Reading a nanobody interface, one round of mutations at a time

The surface this binder covers is a stretch of beta strands and neighbouring loops on a Tenacibaculum protein, the secretion system C-terminal sorting domain-containing protein. The binder is a nanobody of 116 residues. All structures here are computed, and so is every verdict on whether a mutation helps, harms or spares binding.

The target, possibly one domain of the full protein: MVLSAFGVVIIENCACDATLSVGGGVLTKQKSPKLYQNIPNPFSSTSTIKYFLPHDINSAYMIFTNTVGKIISKINLEDRGEVELNINSDKLPVGVYHNTLIINNKKVDSKRMIIK

The starting nanobody: EVQLQASGGGLVQAGGSLRLSCAASRSISDDVTMGWYRQAPGKQRELVASIPNFIFTRYPDSVKGRFAISRDNAENTVYLQMNSLKPEDTAVYYCNTELSKDEQFWGQGTQVTVSS

The predicted pose of the binder on its target:
């Protein structure tokens, strides 16, 4: 597996419990955090960033920066699971930006956004 | 100190729409987060929509494409437009503002009930 359909085990590979879990499988492994590229990109008025945060993290936030690293916005992320962040560019100059996902004070991923 | 007054709940058939309003007792800076949360009986309160500033909005996957948050600072009001309502959207809906991570103010809840 681990089987994607029923999740998967791993750990020292234990199993688990077994069983019973059974029928449901054992969930010893959480999905990893994920940051997706905004779509559309480039964009002129609105775009959407998807991300996923597992429940087993202590803190998360997202930083949006311009090309010289100036922070345009910082958003604390207290929700978990799959979430969409929508961007309206009406108050932002055209140009290149980065959105960076930070979890437990470490950068996990960053995506380039282009406002045209 | 901010007082928030939520309104607009009610009974609606599945597939229908409602618009919730949350009026603040004084003006709220553009960079202060406002949001809507909901709580159904026996469940934990969950984020429904967040507007951290005029650039970004944030939604969990469960409501994406159906709900839209907006803010009107001239009226000191944040709105939640809810479309394509489903019975699982039935809950008490609360608005909040988050002045800092430790300083949040909450409105009274407004009941939304979606019948099949």

Numbering runs sequentially along each chain, without an antibody scheme. Each round mutates the parent sequence, meaning the best design so far. At the outset, the nanobody has no reliably modelled position on the target.

Round 1 combines p.Ile55Leu, p.Arg58Lys and p.Tyr59Trp in the binder's CDR2 loop, where the original residues have no known partners. Briefly, what do they do to binding?

Result: They are predicted to impair it. Each keeps the general character of its side chain, but the binder remains unplaced and the loss cannot be assigned to any one. The parent sequence stays.

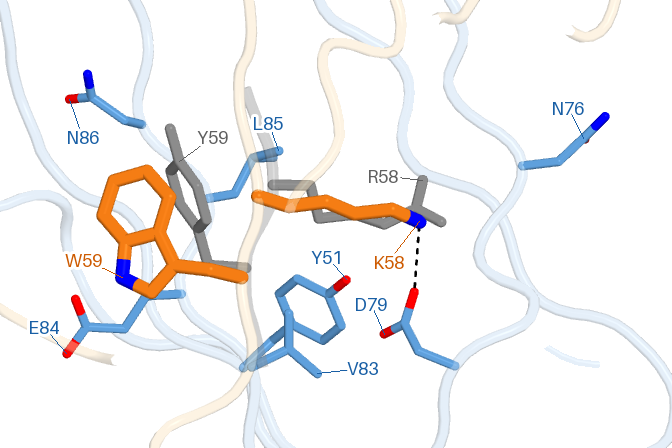
Binder mutations p.Arg58Lys and p.Tyr59Trp with target Asp79, Glu84 and Leu85; old side chains are gray, new ones orange and target residues blue. The close-ups each come from a single predicted structure, whose polar contacts are dashed; some don't hold up in repeat predictions, and the text doesn't count them.

Round 2 shortens the same unplaced isoleucine by one carbon. Does p.Ile55Val compromise recognition of the target?

Result: Yes, predicted recognition suffers, and valine is dropped. No dependable complex emerges to show why.

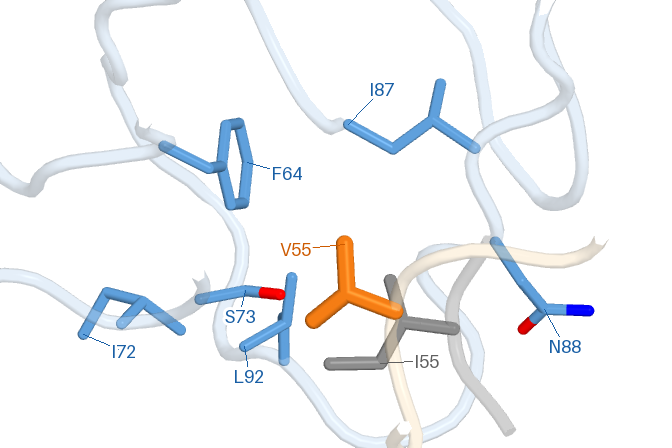
Binder mutation p.Ile55Val with target Phe64, Ile87 and Leu92.

Round 3 turns to a CDR3 aspartate with no established contacts. If p.Asp102Tyr went into the binder, would the complex be more or less stable?

Result: About equally stable, by prediction. Trading a negative charge for an aromatic ring leaves the docking uncertain, and the parent sequence is kept.

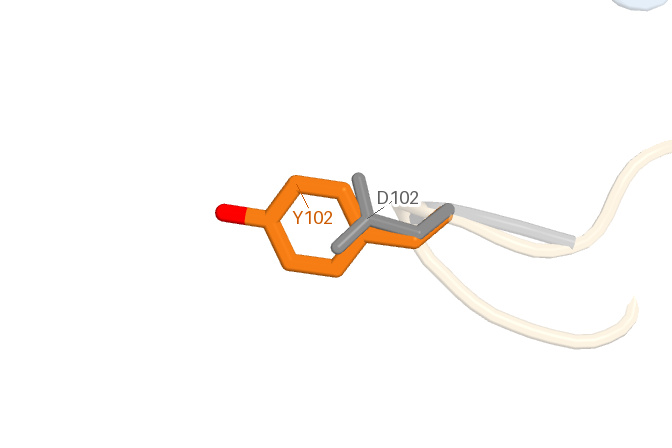
Binder mutation p.Asp102Tyr, with the old binder laid onto the new pose and no target residue near enough to draw.

Round 4 pairs p.Asp30Asn in CDR1 with p.Ile55Lys and p.Phe56Ser in CDR2, all at sites whose partners are unknown. Do they affect how the binder binds?

Result: They seem to: predicted binding weakens, so they are discarded. Losing two hydrophobic side chains may be costly, though there are no trustworthy contacts to check.

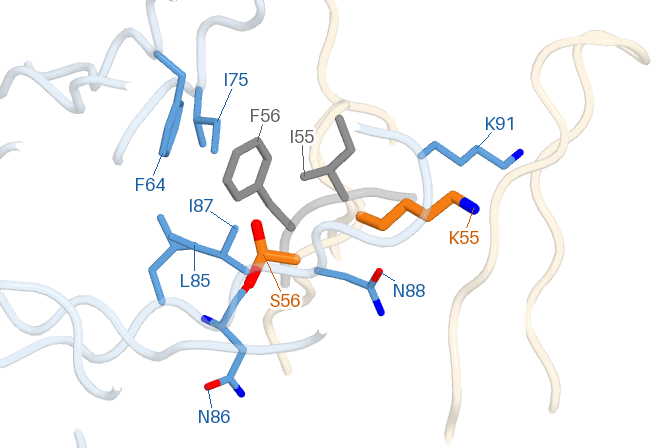
Binder mutations p.Phe56Ser and p.Ile55Lys with target Phe64, Ile75 and Ile87.

Round 5 replaces the CDR2 tyrosine, whose contacts are unresolved. Does p.Tyr59Leu confer improved recognition?

Result: No, recognition is predicted to worsen, and tyrosine stays. Leucine lacks both the ring and the hydroxyl, but the model cannot say whether either matters.

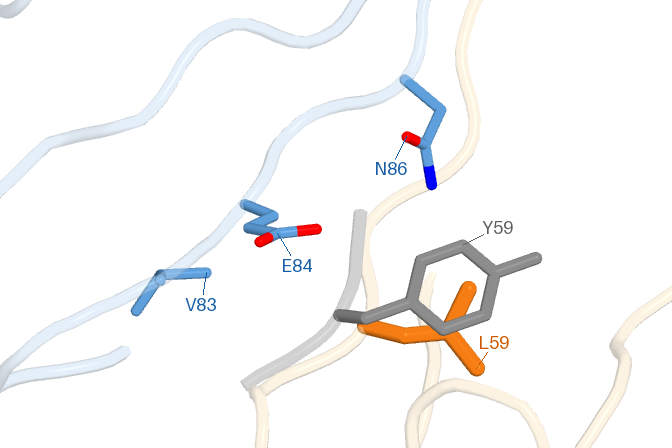
Binder mutation p.Tyr59Leu with target Val83, Glu84 and Asn86.

Round 6 alters three CDR2 residues that have no defined partners. With p.Phe54Leu, p.Arg58Ser and p.Tyr59Arg, would the binder hold on more firmly?

Result: No, less firmly in the prediction. The set removes two aromatic rings and moves a positive charge along the loop without settling the binder anywhere. It is not kept.

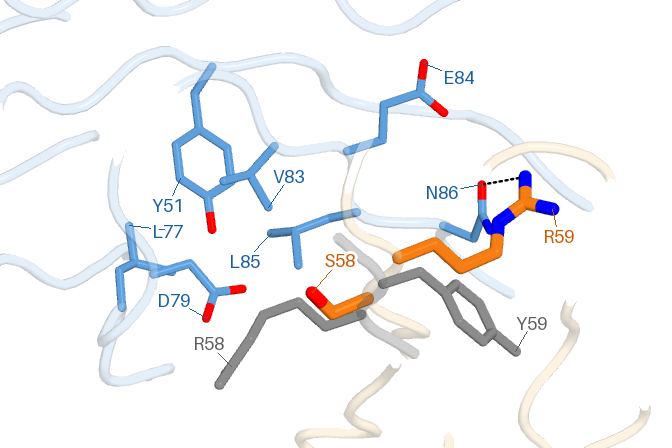
Binder mutations p.Arg58Ser and p.Tyr59Arg with target Asp79, Glu84 and Leu85.

Round 7 stays in the unanchored CDR2. What do p.Ile55Asn, p.Phe56Tyr and p.Arg58Leu mean for binding?

Result: Essentially no predicted effect, and still no clear docking. The mutations could be individually harmless or could offset one another. The parent sequence stands.

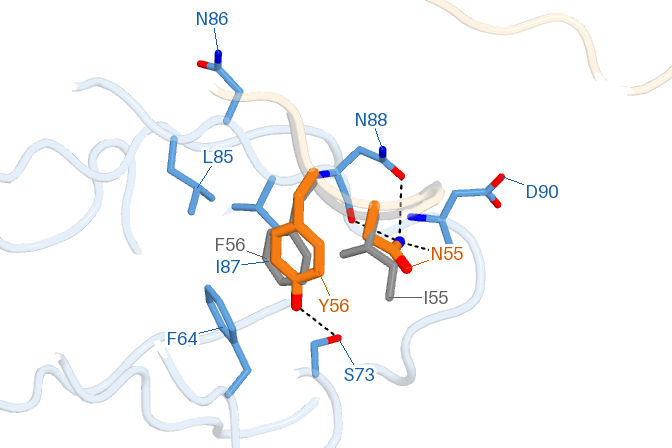
Binder mutations p.Phe56Tyr and p.Ile55Asn with target Phe64, Ile87 and Asn88.

Round 8 revisits the CDR2 tyrosine, still without a known partner. Does p.Tyr59Lys compromise recognition?

Result: Yes, recognition is computed to decline, and lysine is rejected. Since a hydrophobic and a charged replacement both fall short, something particular to tyrosine may be useful, although no contact explains it.

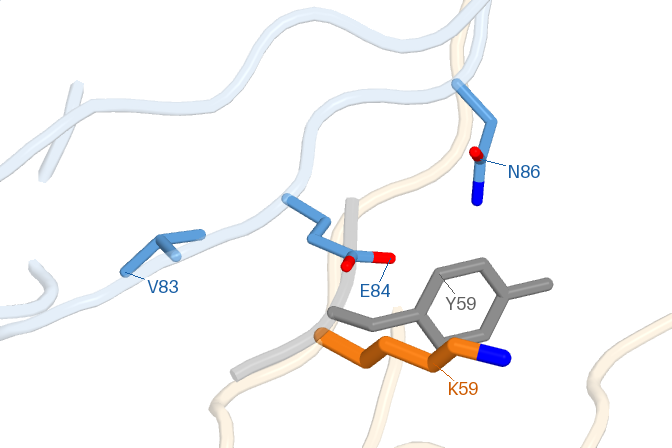
Binder mutation p.Tyr59Lys with target Val83, Glu84 and Asn86.

Round 9 returns to the unplaced CDR2 isoleucine. With p.Ile55Thr, would the complex be more or less stable?

Result: Its predicted stability is about the same, so isoleucine remains. This variant does take up a definite position: Thr55 rests against target Leu92, and its backbone hydrogen-bonds to that of target Asn88. Such a bond needs no particular side chain, and it does not explain why threonine fares better than the similarly shaped valine.

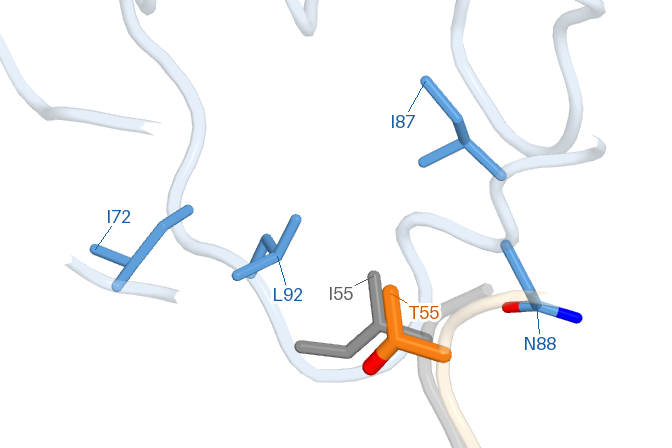
Binder mutation p.Ile55Thr with target Ile87, Asn88 and Leu92.

Round 10 changes three aromatic CDR2 residues, none with assigned contacts in the parent sequence. Do p.Phe54Tyr, p.Phe56Lys and p.Tyr59Arg affect binding?

Result: Apparently so: modelled binding weakens and the placement is unreliable. Swapping two rings for positive charges may remove useful packing surface. The set is dropped.

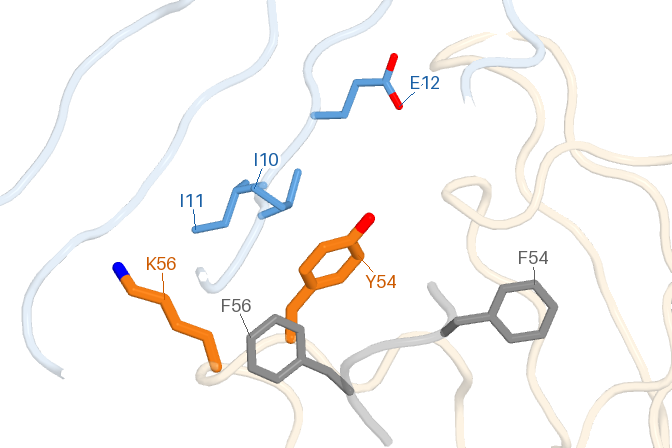
Binder mutations p.Phe56Lys and p.Phe54Tyr, with the old binder laid onto the new pose, beside target Ile10, Ile11 and Glu12.

Round 11 again alters CDR2 residues whose partners are undetermined. Do p.Asn53Gly, p.Phe54Ile and p.Arg58Lys confer improved recognition?

Result: Yes, predicted recognition improves, and this becomes the parent sequence. The binder now docks, with Lys58 forming a salt bridge to target Asp79 and lying against Leu85. Gly53 and Ile54 make no lasting contact, though glycine's flexibility might help the loop fit. Lysine cannot claim the credit alone, as it also appeared in the weaker design of round 1.

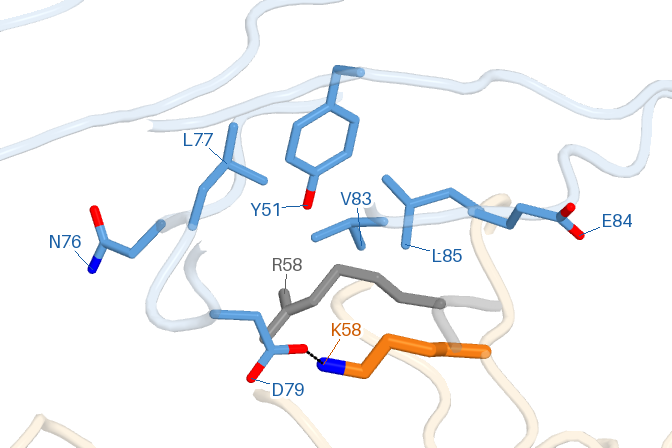
Binder mutation p.Arg58Lys with target Leu77, Asp79 and Leu85.

Round 12 concerns binder Pro52 in CDR2, which sits against target Ile75. With p.Pro52Leu, would the binder grip more firmly?

Result: Yes, a firmer grip is predicted, and leucine is carried forward. Leu52 keeps the Ile75 contact and also reaches target Leu85. Its longer hydrophobic side chain probably covers more of this oily strand surface.

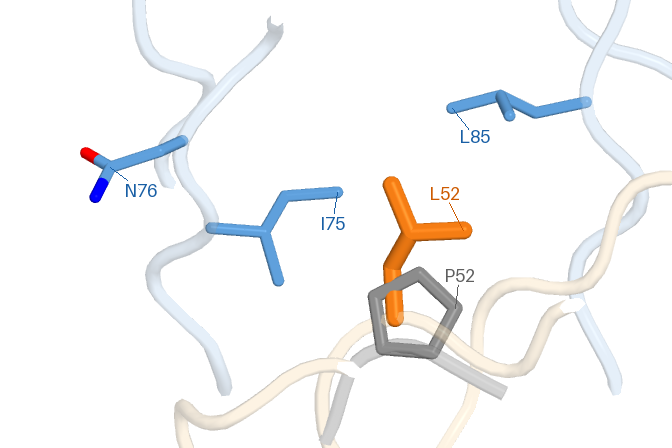
Binder mutation p.Pro52Leu with target Ile75, Asn76 and Leu85.

Round 13 brings p.Gly53Asp, p.Ile55Val and p.Phe56Ile to CDR2. Gly53 only grazes target Ile75. Ile55 touches target Phe64, Ser73 and Ile87 and pairs backbones with Asn88, while Phe56 nestles among target Ile49, Met62, Ile75, Leu85 and Ile87. In brief, what happens to binding?

Result: It is predicted to be severely impaired, and the binder loses its well-defined position. A charge beside a hydrophobic patch and two smaller side chains within it could all contribute. The parent sequence is retained.

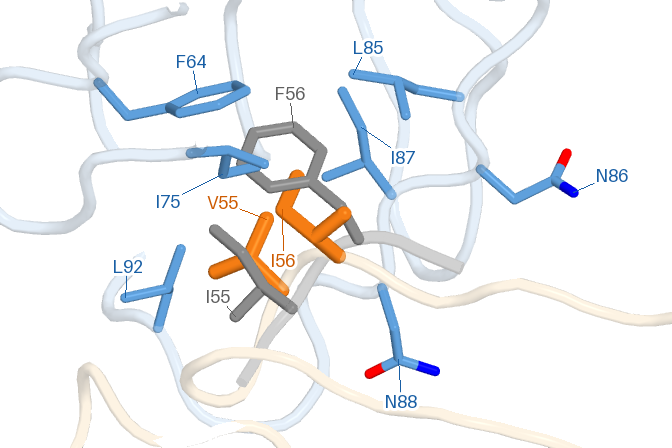
Binder mutations p.Phe56Ile and p.Ile55Val with target Phe64, Ile75, Leu85 and Ile87.

Round 14 reverses the charge of binder Glu98, a CDR3 residue with no consistent target contact. Does p.Glu98Arg compromise recognition?

Result: No, predicted recognition improves, and arginine joins the parent sequence. Arg98 lies against target Glu78 and forms a salt bridge with it. An attraction has likely replaced an unfavorable pairing of negative charges.

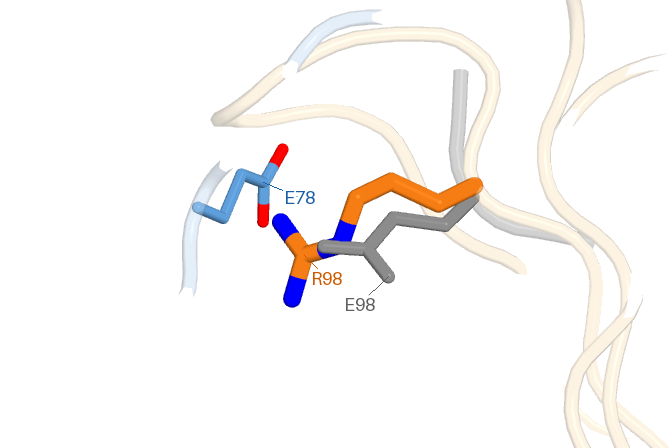
Binder mutation p.Glu98Arg with target Glu78.

Round 15 combines p.Ile28Leu and p.Val32Ala in CDR1 with p.Leu99Tyr in CDR3. None of the old residues touches the target steadily. Would the complex be more or less stable?

Result: More stable, as modelled, and all three are kept. Tyr99 makes a backbone hydrogen bond to target Asn76, while Leu28 and Ala32 have no persistent contacts. Binder Asp31 now leans on target Lys74 and hydrogen-bonds to its backbone, and binder Ile54 meets target Ile72. In exchange, binder Ile55 leaves target Ser73, binder Phe56 leaves target Phe64, and binder Lys64 loses its salt bridge to target Glu84. The gain may come from a subtle reseating of the loops, which cannot be traced to one mutation.

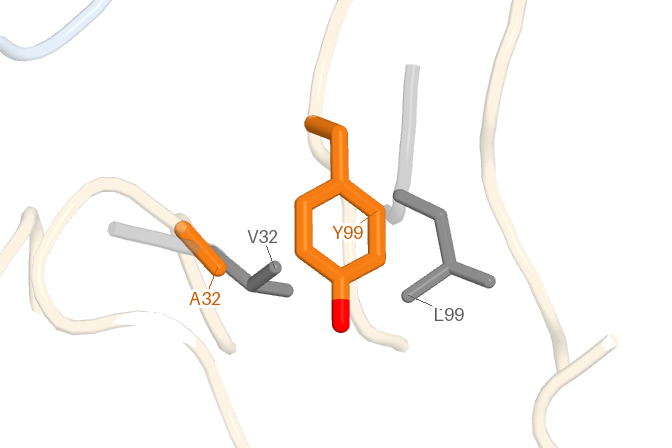
Binder mutations p.Leu99Tyr and p.Val32Ala, with no target residue near enough to draw.

Round 16 removes the side chain of CDR3 Arg98, the salt-bridge partner of target Glu78. Does p.Arg98Gly affect binding?

Result: It seems to: predicted binding weakens, so arginine stays. Gly98 merely brushes target Phe6, and the binder shifts. The three contacts given up in round 15 return, but binder Asp31 loses its hydrogen bond to target Lys74, Ile54 leaves target Ile72, and framework Arg71 loses a backbone hydrogen bond to target Lys91. With both glutamate and glycine trailing arginine, the positive side chain itself appears useful.

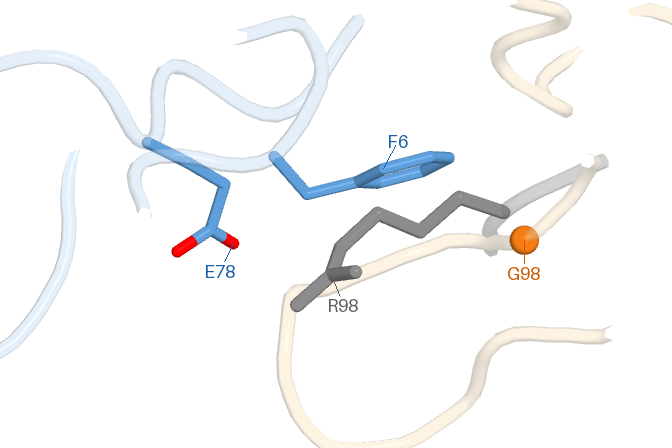
Binder mutation p.Arg98Gly with target Phe6 and Glu78.

The best design comes from round 15. It carries p.Ile28Leu, p.Val32Ala, p.Pro52Leu, p.Asn53Gly, p.Phe54Ile, p.Arg58Lys, p.Glu98Arg and p.Leu99Tyr, has a confidently modelled interface, and is predicted to bind far better than the start.

Its sequence: EVQLQASGGGLVQAGGSLRLSCAASRSLSDDATMGWYRQAPGKQRELVASILGIIFTKYPDSVKGRFAISRDNAENTVYLQMNSLKPEDTAVYYCNTRYSKDEQFWGQGTQVTVSS

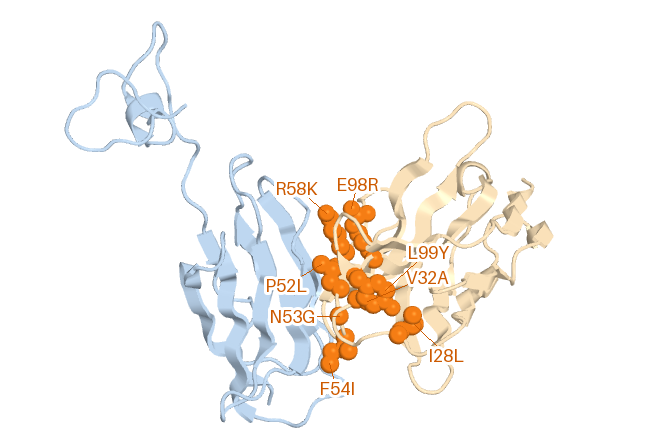
The whole final complex, with the target pale blue, the binder pale orange and side chains that differ from the start shown as orange spheres.

For this target, the predictions favor a hydrophobic CDR2 laid across the strands. Binder Leu52 covers target Ile75 and Leu85, Ile54 meets Ile72, Ile55 covers Phe64, Ile87 and Leu92, and the ring of Phe56 sits among Ile49, Ile75, Leu85 and Ile87. The backbones of binder Ile55 and Thr57 pair with those of target Asn88 and Asn86, and binder Asp31, Arg71 and Tyr99 add hydrogen bonds.

They also favor positive side chains facing the target's acidic loop: binder Arg98 for Glu78 and, less certainly, Lys58 for Asp79. Leu52 and Arg98 have the clearest support, each having been introduced alone.

The predictions argue against glutamate or glycine at binder position 98, valine at 55 (although threonine is tolerated in the starting design), and replacing Tyr59, for reasons the contacts leave open. Giving up the aromatic ring at 56 or putting aspartate at 53 also looks risky, though these were tried only alongside other mutations.